Client: A glutamate on a strand marks this site on the DUF3139 domain-containing protein from Bacillus sp. M6-12.

The target reads: MVTPYAVSYYLNHGNPYHQYMVNKYIPPYIEEQGYTKEDIEMAGYIEPKYLINRDYLHGHYEVVFKDELDITYFYGVEKWNHKVKQFCERDTLRPDGVIDITKGNTKHLEKDCINSMDNRD

The starting nanobody reads: QVQLVESGGGLVRTGGSLRLSCAASGSDSGFYSRKWYRQAPGLQREWIATISTDGRTAYASSVEGRFTGSRENEETVYLYLNNLEPEDTAVYYCEVRERSTMEKYWGQGTQVTVSS

Computed backbone of the complex, before any changes:
Amino acid sequence: MVTPYAVSYYLNHGNPYHQYMVNKYIPPYIEEQGYTKEDIEMAGYIEPKYLINRDYLHGHYEVVFKDELDITYFYGVEKWNHKVKQFCERDTLRPDGVIDITKGNTKHLEKDCINSMDNRD
Amino acid sequence: QVQLVESGGGLVRTGGSLRLSCAASGSDSGFYSRKWYRQAPGLQREWIATISTDGRTAYASSVEGRFTGSRENEETVYLYLNNLEPEDTAVYYCEVRERSTMEKYWGQGTQVTVSS
């Protein structure tokens, strides 16, 4: 039986299905890329506050690597085949606020990343 | 319950130094890296330093070379402010992210005032 509290919890904390799927598929992908716990400063599920590419589940997995503390990387899961892709957009800590890096090389950027802001319509 | 306290601020003359302290406790899962921010009157909050869980550091260009972060232990980090200028006058905040929840916490801040 679902209580009013449980409904309110889901509405306020994002879609549990998206969180489950993101947490299921993305950590193994990161290991497959050759990273270990010792490489990672922070990692976890984040619900994006904006529309993203409709081919992907509405949920990100963010990662901050220990050798690049000012950059946050994002990963997503494709809706139909559940393949993982790194998004090309990254958050950078800056003195005047967080500014996405839409171009340029950073240490852990994958060459085949996809743009999370494409195909949102 | 998570508790986070910044301290060590004060009034200092140009060229002076201060040590800020950030103590965080109350999490069974622990915390990720500590981030220092500051906010001057009428300005946006500015990131200035990160101290990682294993003691690595990163700095904003505006403070690099003058500010030094260090980690004492899992609960406490410091930010050493050297060669202070009037432009460094601000409330300094420390931020943590809790491992199990990914929730952010910060304290009330500590005021740093640099006089000419």

Consultant: Every structure and verdict here is computed, not measured. Numbering is sequential along each chain, not by antibody convention. Residues are the binder's unless I say target, and each round builds on the best design so far, the reference.

Client: Is binding impaired by p.Tyr32Phe + p.Ser52Asn + p.Arg97Phe?

Consultant: Yes, severely, by prediction; no reliable pose emerges. In the reference, CDR1's Tyr32 hydrogen-bonds to target Ala43's backbone, CDR2's Ser52 touches target Glu41 and Leu69, and CDR3's Arg97 salt-bridges target Glu62. Phenylalanine supplies neither hydroxyl nor charge, but blame cannot be apportioned.

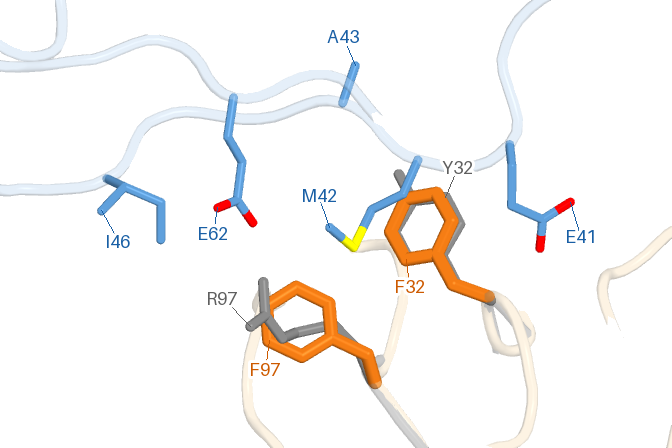
Overlaid on the reference pose, p.Tyr32Phe + p.Arg97Phe appear near target Met42, Ala43 and Glu62, with old side chains gray, new orange and target residues blue. These views use one predicted model apiece and draw its polar contacts as dashes; the discussion ignores those that don't recur across predictions.

Client: Does p.Ser52Asn + p.Asp54Thr + p.Arg56Lys strengthen the hold on the target?

Consultant: No, predicted binding gets much weaker, with no dependable pose. Asp54 and Arg56 ordinarily rest against target Lys66. Losing the acid beside that lysine could hurt, as could enlarging Ser52.

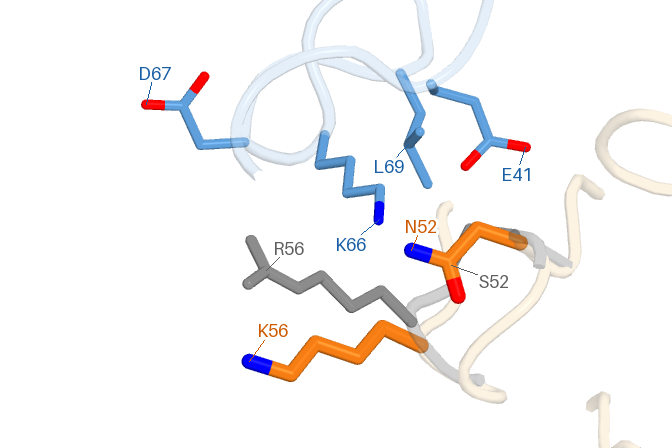
The overlay shows p.Ser52Asn + p.Arg56Lys near target Glu41, Lys66 and Leu69.

Client: Comment on whether p.Arg56Gly favours or disfavours binding.

Consultant: It favours predicted binding and becomes the reference. Arginine lay against target Lys66; glycine just grazes target Leu69, while Tyr59 gains a backbone hydrogen bond to target Arg94. Separating two positive charges may help in this setting.

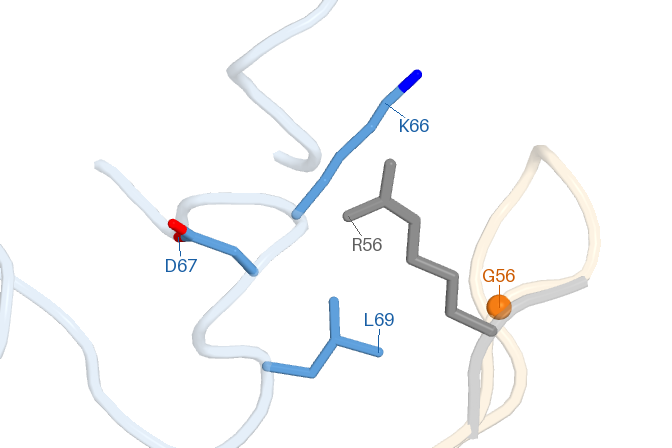
Here p.Arg56Gly appears with target Lys66, Asp67 and Leu69.

Client: Is binding impaired by p.Ser33Gly?

Consultant: Yes, heavily in the model, which finds no convincing pose. CDR1's Ser33 packs against target Glu41 and hydrogen-bonds to it through the backbone. Glycine could keep that bond, so lost packing or added flexibility may matter in this background.

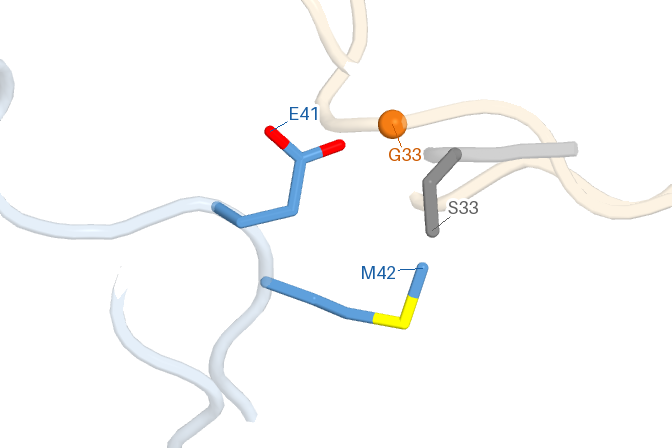
Target Glu41 and Met42 accompany p.Ser33Gly.

Client: Does p.Lys35Val + p.Ser52Asp + p.Tyr59His strengthen the hold?

Consultant: No, expected binding falls sharply and the pose is unresolved. Lys35 normally reaches target Leu93, and Tyr59 bonds to target Arg94. Aspartate at 52 would put negative charge beside target Glu41, one plausible cause.

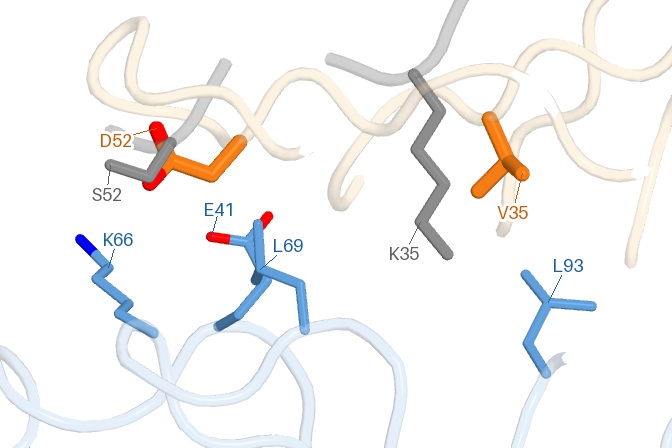
Here p.Ser52Asp + p.Lys35Val appear with target Glu41, Leu69 and Leu93.

Client: Comment on whether p.Ser33Gly + p.Gly56Arg + p.Glu98Asp favours or disfavours binding.

Consultant: It favours computed binding, and all three carry forward. Gly33 loses its packing on target Glu41 but keeps the backbone bond, Arg56 returns to target Lys66, and CDR3's position 98 has no lasting contact either way. The contacts don't explain the gain; positions 33 and 56 evidently depend on context.

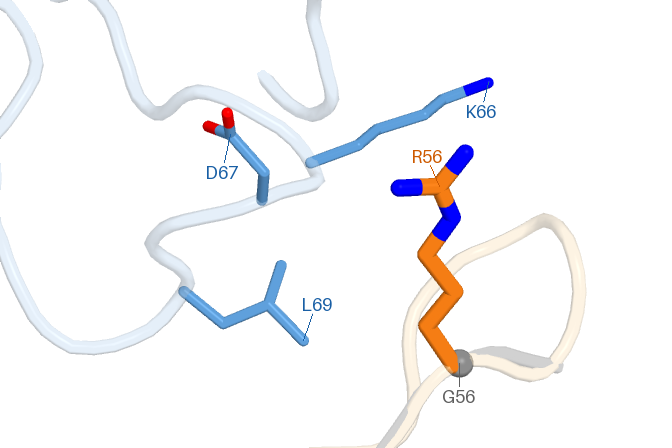
Here p.Gly56Arg appears beside target Lys66, Asp67 and Leu69.

Client: Is binding impaired by p.Arg97Asn?

Consultant: Yes, greatly, as predicted; no trustworthy pose remains. Arginine lies against target Met42 and pairs with target Glu62. Short, neutral asparagine probably lacks both the reach and the charge.

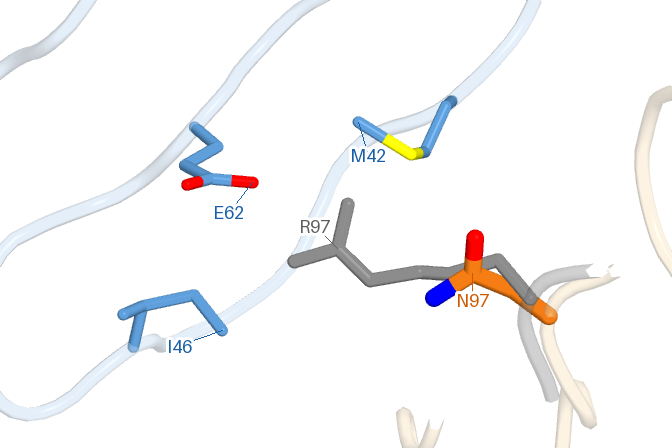
The overlay shows p.Arg97Asn near target Met42, Ile46 and Glu62.

Client: Does p.Gly30Ser + p.Tyr32Phe + p.Asp54Thr strengthen the hold?

Consultant: No, modelled binding is far weaker, without a settled pose. The replacements remove Tyr32's hydroxyl and Asp54's charge, which in this reference pairs with target Lys66 despite target Glu41 nearby. Gly30 has no persistent contact but may shape CDR1.

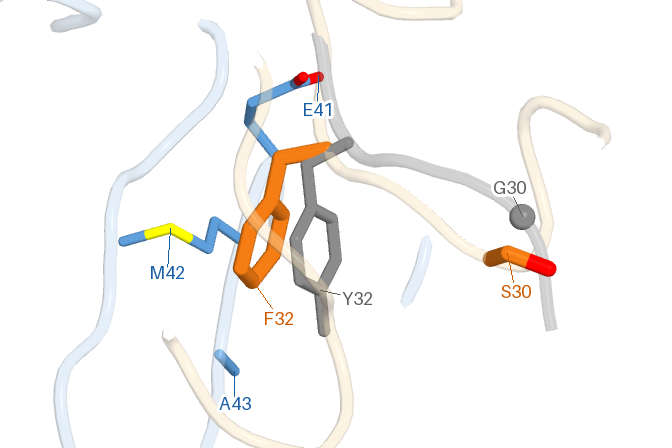
The overlay shows p.Tyr32Phe + p.Gly30Ser near target Glu41, Met42 and Ala43.

Client: Comment on whether p.Tyr32Phe + p.Gly33Ala + p.Ala58Leu favours or disfavours binding.

Consultant: It does neither in the prediction, so the reference stands. Phe32 keeps target Met42 but loses target Glu41 and the Ala43 bond. Ala33 adds packing on target Glu41, and CDR2's Leu58 extends from target Leu69 to Asp70. Ser61 gains a backbone bond to target Pro95, while Lys35 and Thr50 lose their contacts. Gains may offset losses.

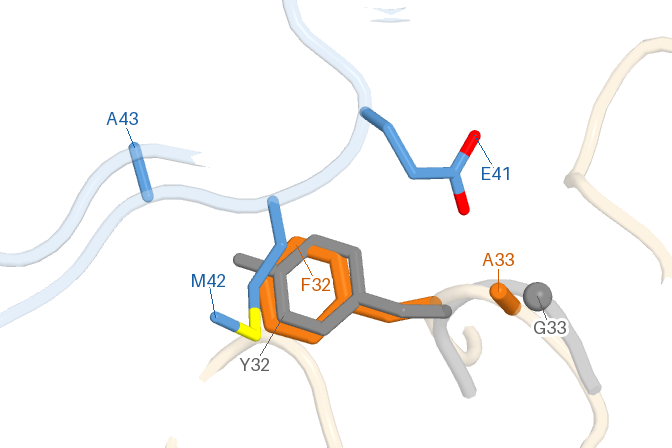
Target Glu41, Met42 and Ala43 accompany p.Tyr32Phe + p.Gly33Ala.

Client: Is binding impaired by p.Tyr32His + p.Thr50Arg + p.Thr53Ile?

Consultant: Yes, predicted binding suffers badly, leaving no credible pose. In CDR2, Thr50 touches target Leu69, where arginine may be too bulky. Thr53 hydrogen-bonds to target Glu41 through both backbone and side chain, and isoleucine lacks the hydroxyl. Histidine also shortens position 32.

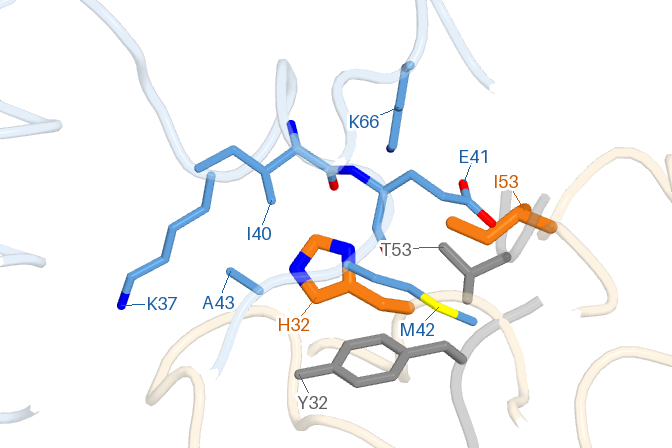
Here p.Tyr32His + p.Thr53Ile appear with target Glu41, Met42 and Ala43.

Client: Does p.Tyr32Gln strengthen the hold?

Consultant: No, computed binding gets weaker. Glutamine keeps target Met42 and the bond to target Ala43 but loses target Glu41. The binder shifts, and Asp54 loses its packing on target Lys66. Tyrosine's ring therefore seems to contribute beyond the hydrogen bond.

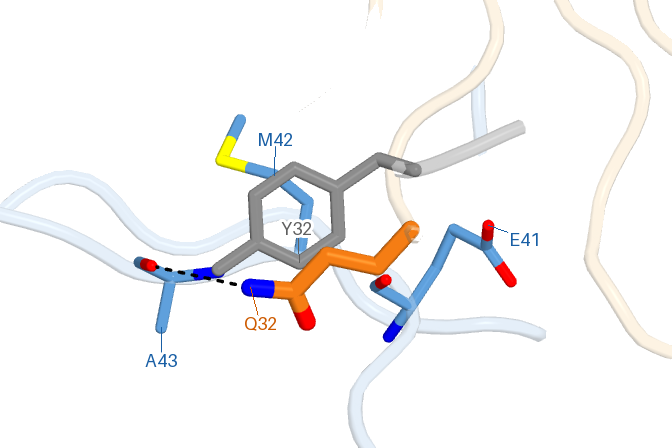
Here p.Tyr32Gln appears beside target Glu41, Met42 and Ala43.

Client: Comment on whether p.Gly33Lys + p.Ser52Tyr + p.Thr53Ser favours or disfavours binding.

Consultant: It strongly disfavours predicted binding, and placement is uncertain. All three positions normally meet target Glu41. Serine retains a hydroxyl, but lysine and tyrosine may overcrowd the glutamate, despite lysine's complementary charge.

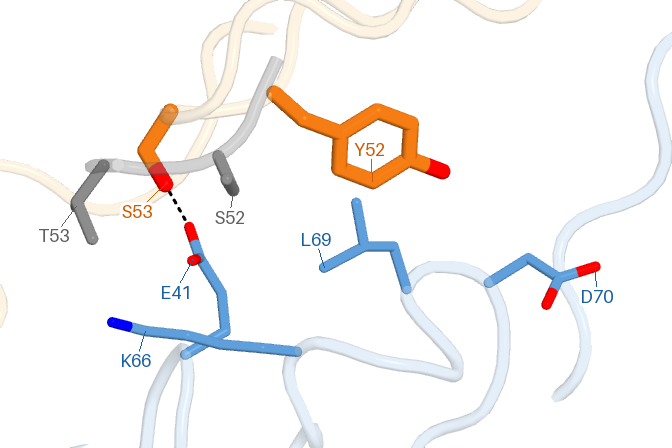
Target Glu41, Lys66 and Leu69 accompany p.Thr53Ser + p.Ser52Tyr.

Client: Is binding impaired by p.Gly30Ser + p.Tyr32Phe + p.Glu103Gln?

Consultant: Yes, drastically in the model, with no firm pose. Neither Gly30 nor CDR3's Glu103 has a stable target contact. Phe32 forfeits the hydroxyl that bonds to target Ala43, yet was tolerated with other partners, so suspicion also falls on Ser30, without proof.

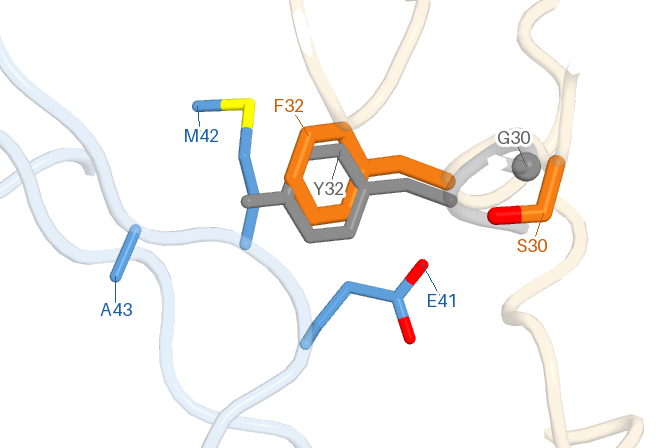
Here p.Tyr32Phe + p.Gly30Ser appear with target Glu41, Met42 and Ala43.

Client: Does p.Ser52Lys + p.Thr57Ile + p.Arg97Gly strengthen the hold?

Consultant: No, expected binding is much weaker and no clear pose forms. Thr57 only brushes target Leu69. Losing Arg97's bridge to target Glu62 could suffice, and lysine may not fit Ser52's place by target Glu41 and Leu69.

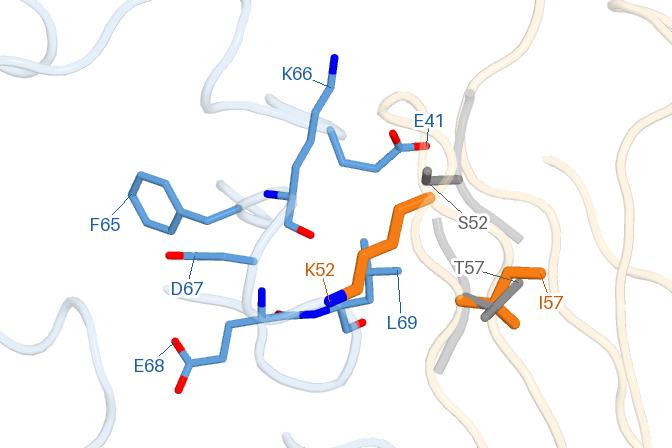
The overlay shows p.Ser52Lys + p.Thr57Ile near target Glu41, Lys66 and Leu69.

Client: Comment on whether p.Thr53His favours or disfavours binding.

Consultant: It greatly disfavours modelled binding, leaving the pose in doubt. Threonine packs against target Glu41 and bonds to it twice. Histidine can donate a hydrogen bond too, but its ring probably spoils the geometry.

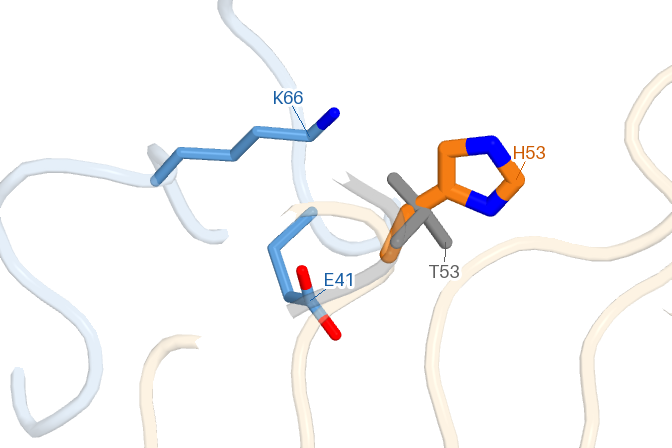
Here p.Thr53His appears beside target Glu41 and Lys66.

Client: Is binding impaired by p.Tyr32Ile + p.Tyr59Gln + p.Met102Phe?

Consultant: Yes, severely by prediction, without a usable pose. CDR3's flexible Met102 lies along target Met42, Ala43, Gly44 and Ile46, where a rigid ring may fit poorly. Isoleucine also removes Tyr32's ring and hydroxyl, whereas Tyr59's backbone bond needs no particular side chain.

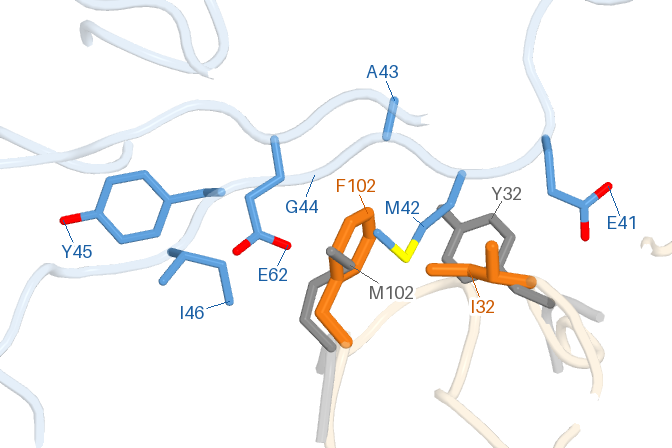
The overlay shows p.Met102Phe + p.Tyr32Ile along target residues Glu41 to Ile46.

Client: Does p.Thr53Ile strengthen the hold?

Consultant: No, predicted binding gets far weaker, with no reliable pose. Isoleucine is branched like threonine, but larger and unable to offer target Glu41 a hydroxyl. Together with the histidine result, this suggests a need for a small hydrogen-bond donor.

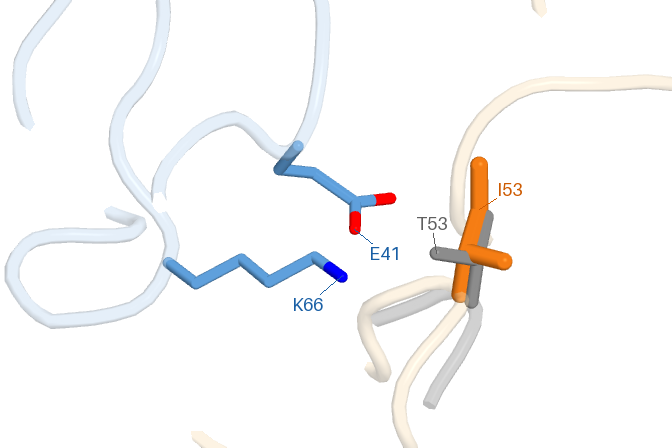
The overlay shows p.Thr53Ile near target Glu41 and Lys66.

Client: Which design comes out best?

Consultant: The reference from round six, which differs from the start by p.Ser33Gly + p.Glu98Asp. Its predicted binding is far better than the start's, although confidence in the interface is only moderate.

Its sequence reads: QVQLVESGGGLVRTGGSLRLSCAASGSDSGFYGRKWYRQAPGLQREWIATISTDGRTAYASSVEGRFTGSRENEETVYLYLNNLEPEDTAVYYCEVRDRSTMEKYWGQGTQVTVSS

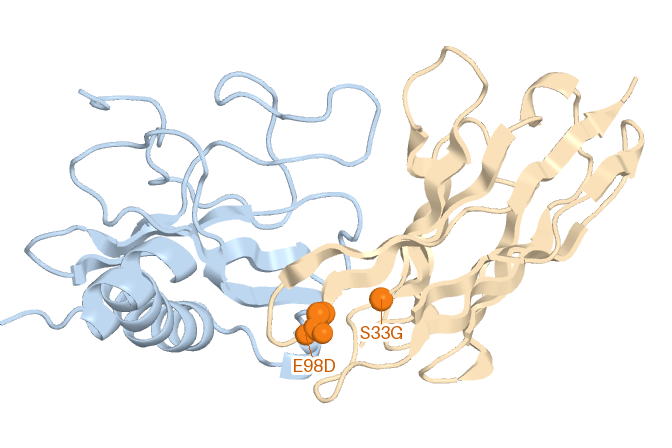
The final complex shows the target pale blue, the binder pale orange and side chains differing from the start as orange spheres.

Client: What does this target want from a binder?

Consultant: The predictions favour compact residues around target Glu41: Thr53 with its hydroxyl, a small residue at 33 bonding through its backbone, and probably Ser52, though that was never replaced alone. They favour tyrosine at 32, packing on target Glu41 and Met42 while bonding to target Ala43, and long, positive Arg97 for target Glu62. Met102 along the strand and Asp54 beside target Lys66 look useful, on evidence from combinations only. Avoid bulk at 53, losing the charge at 97 and, more tentatively, enlarging 52 or 30. Reassess 33 and 56 whenever other positions change.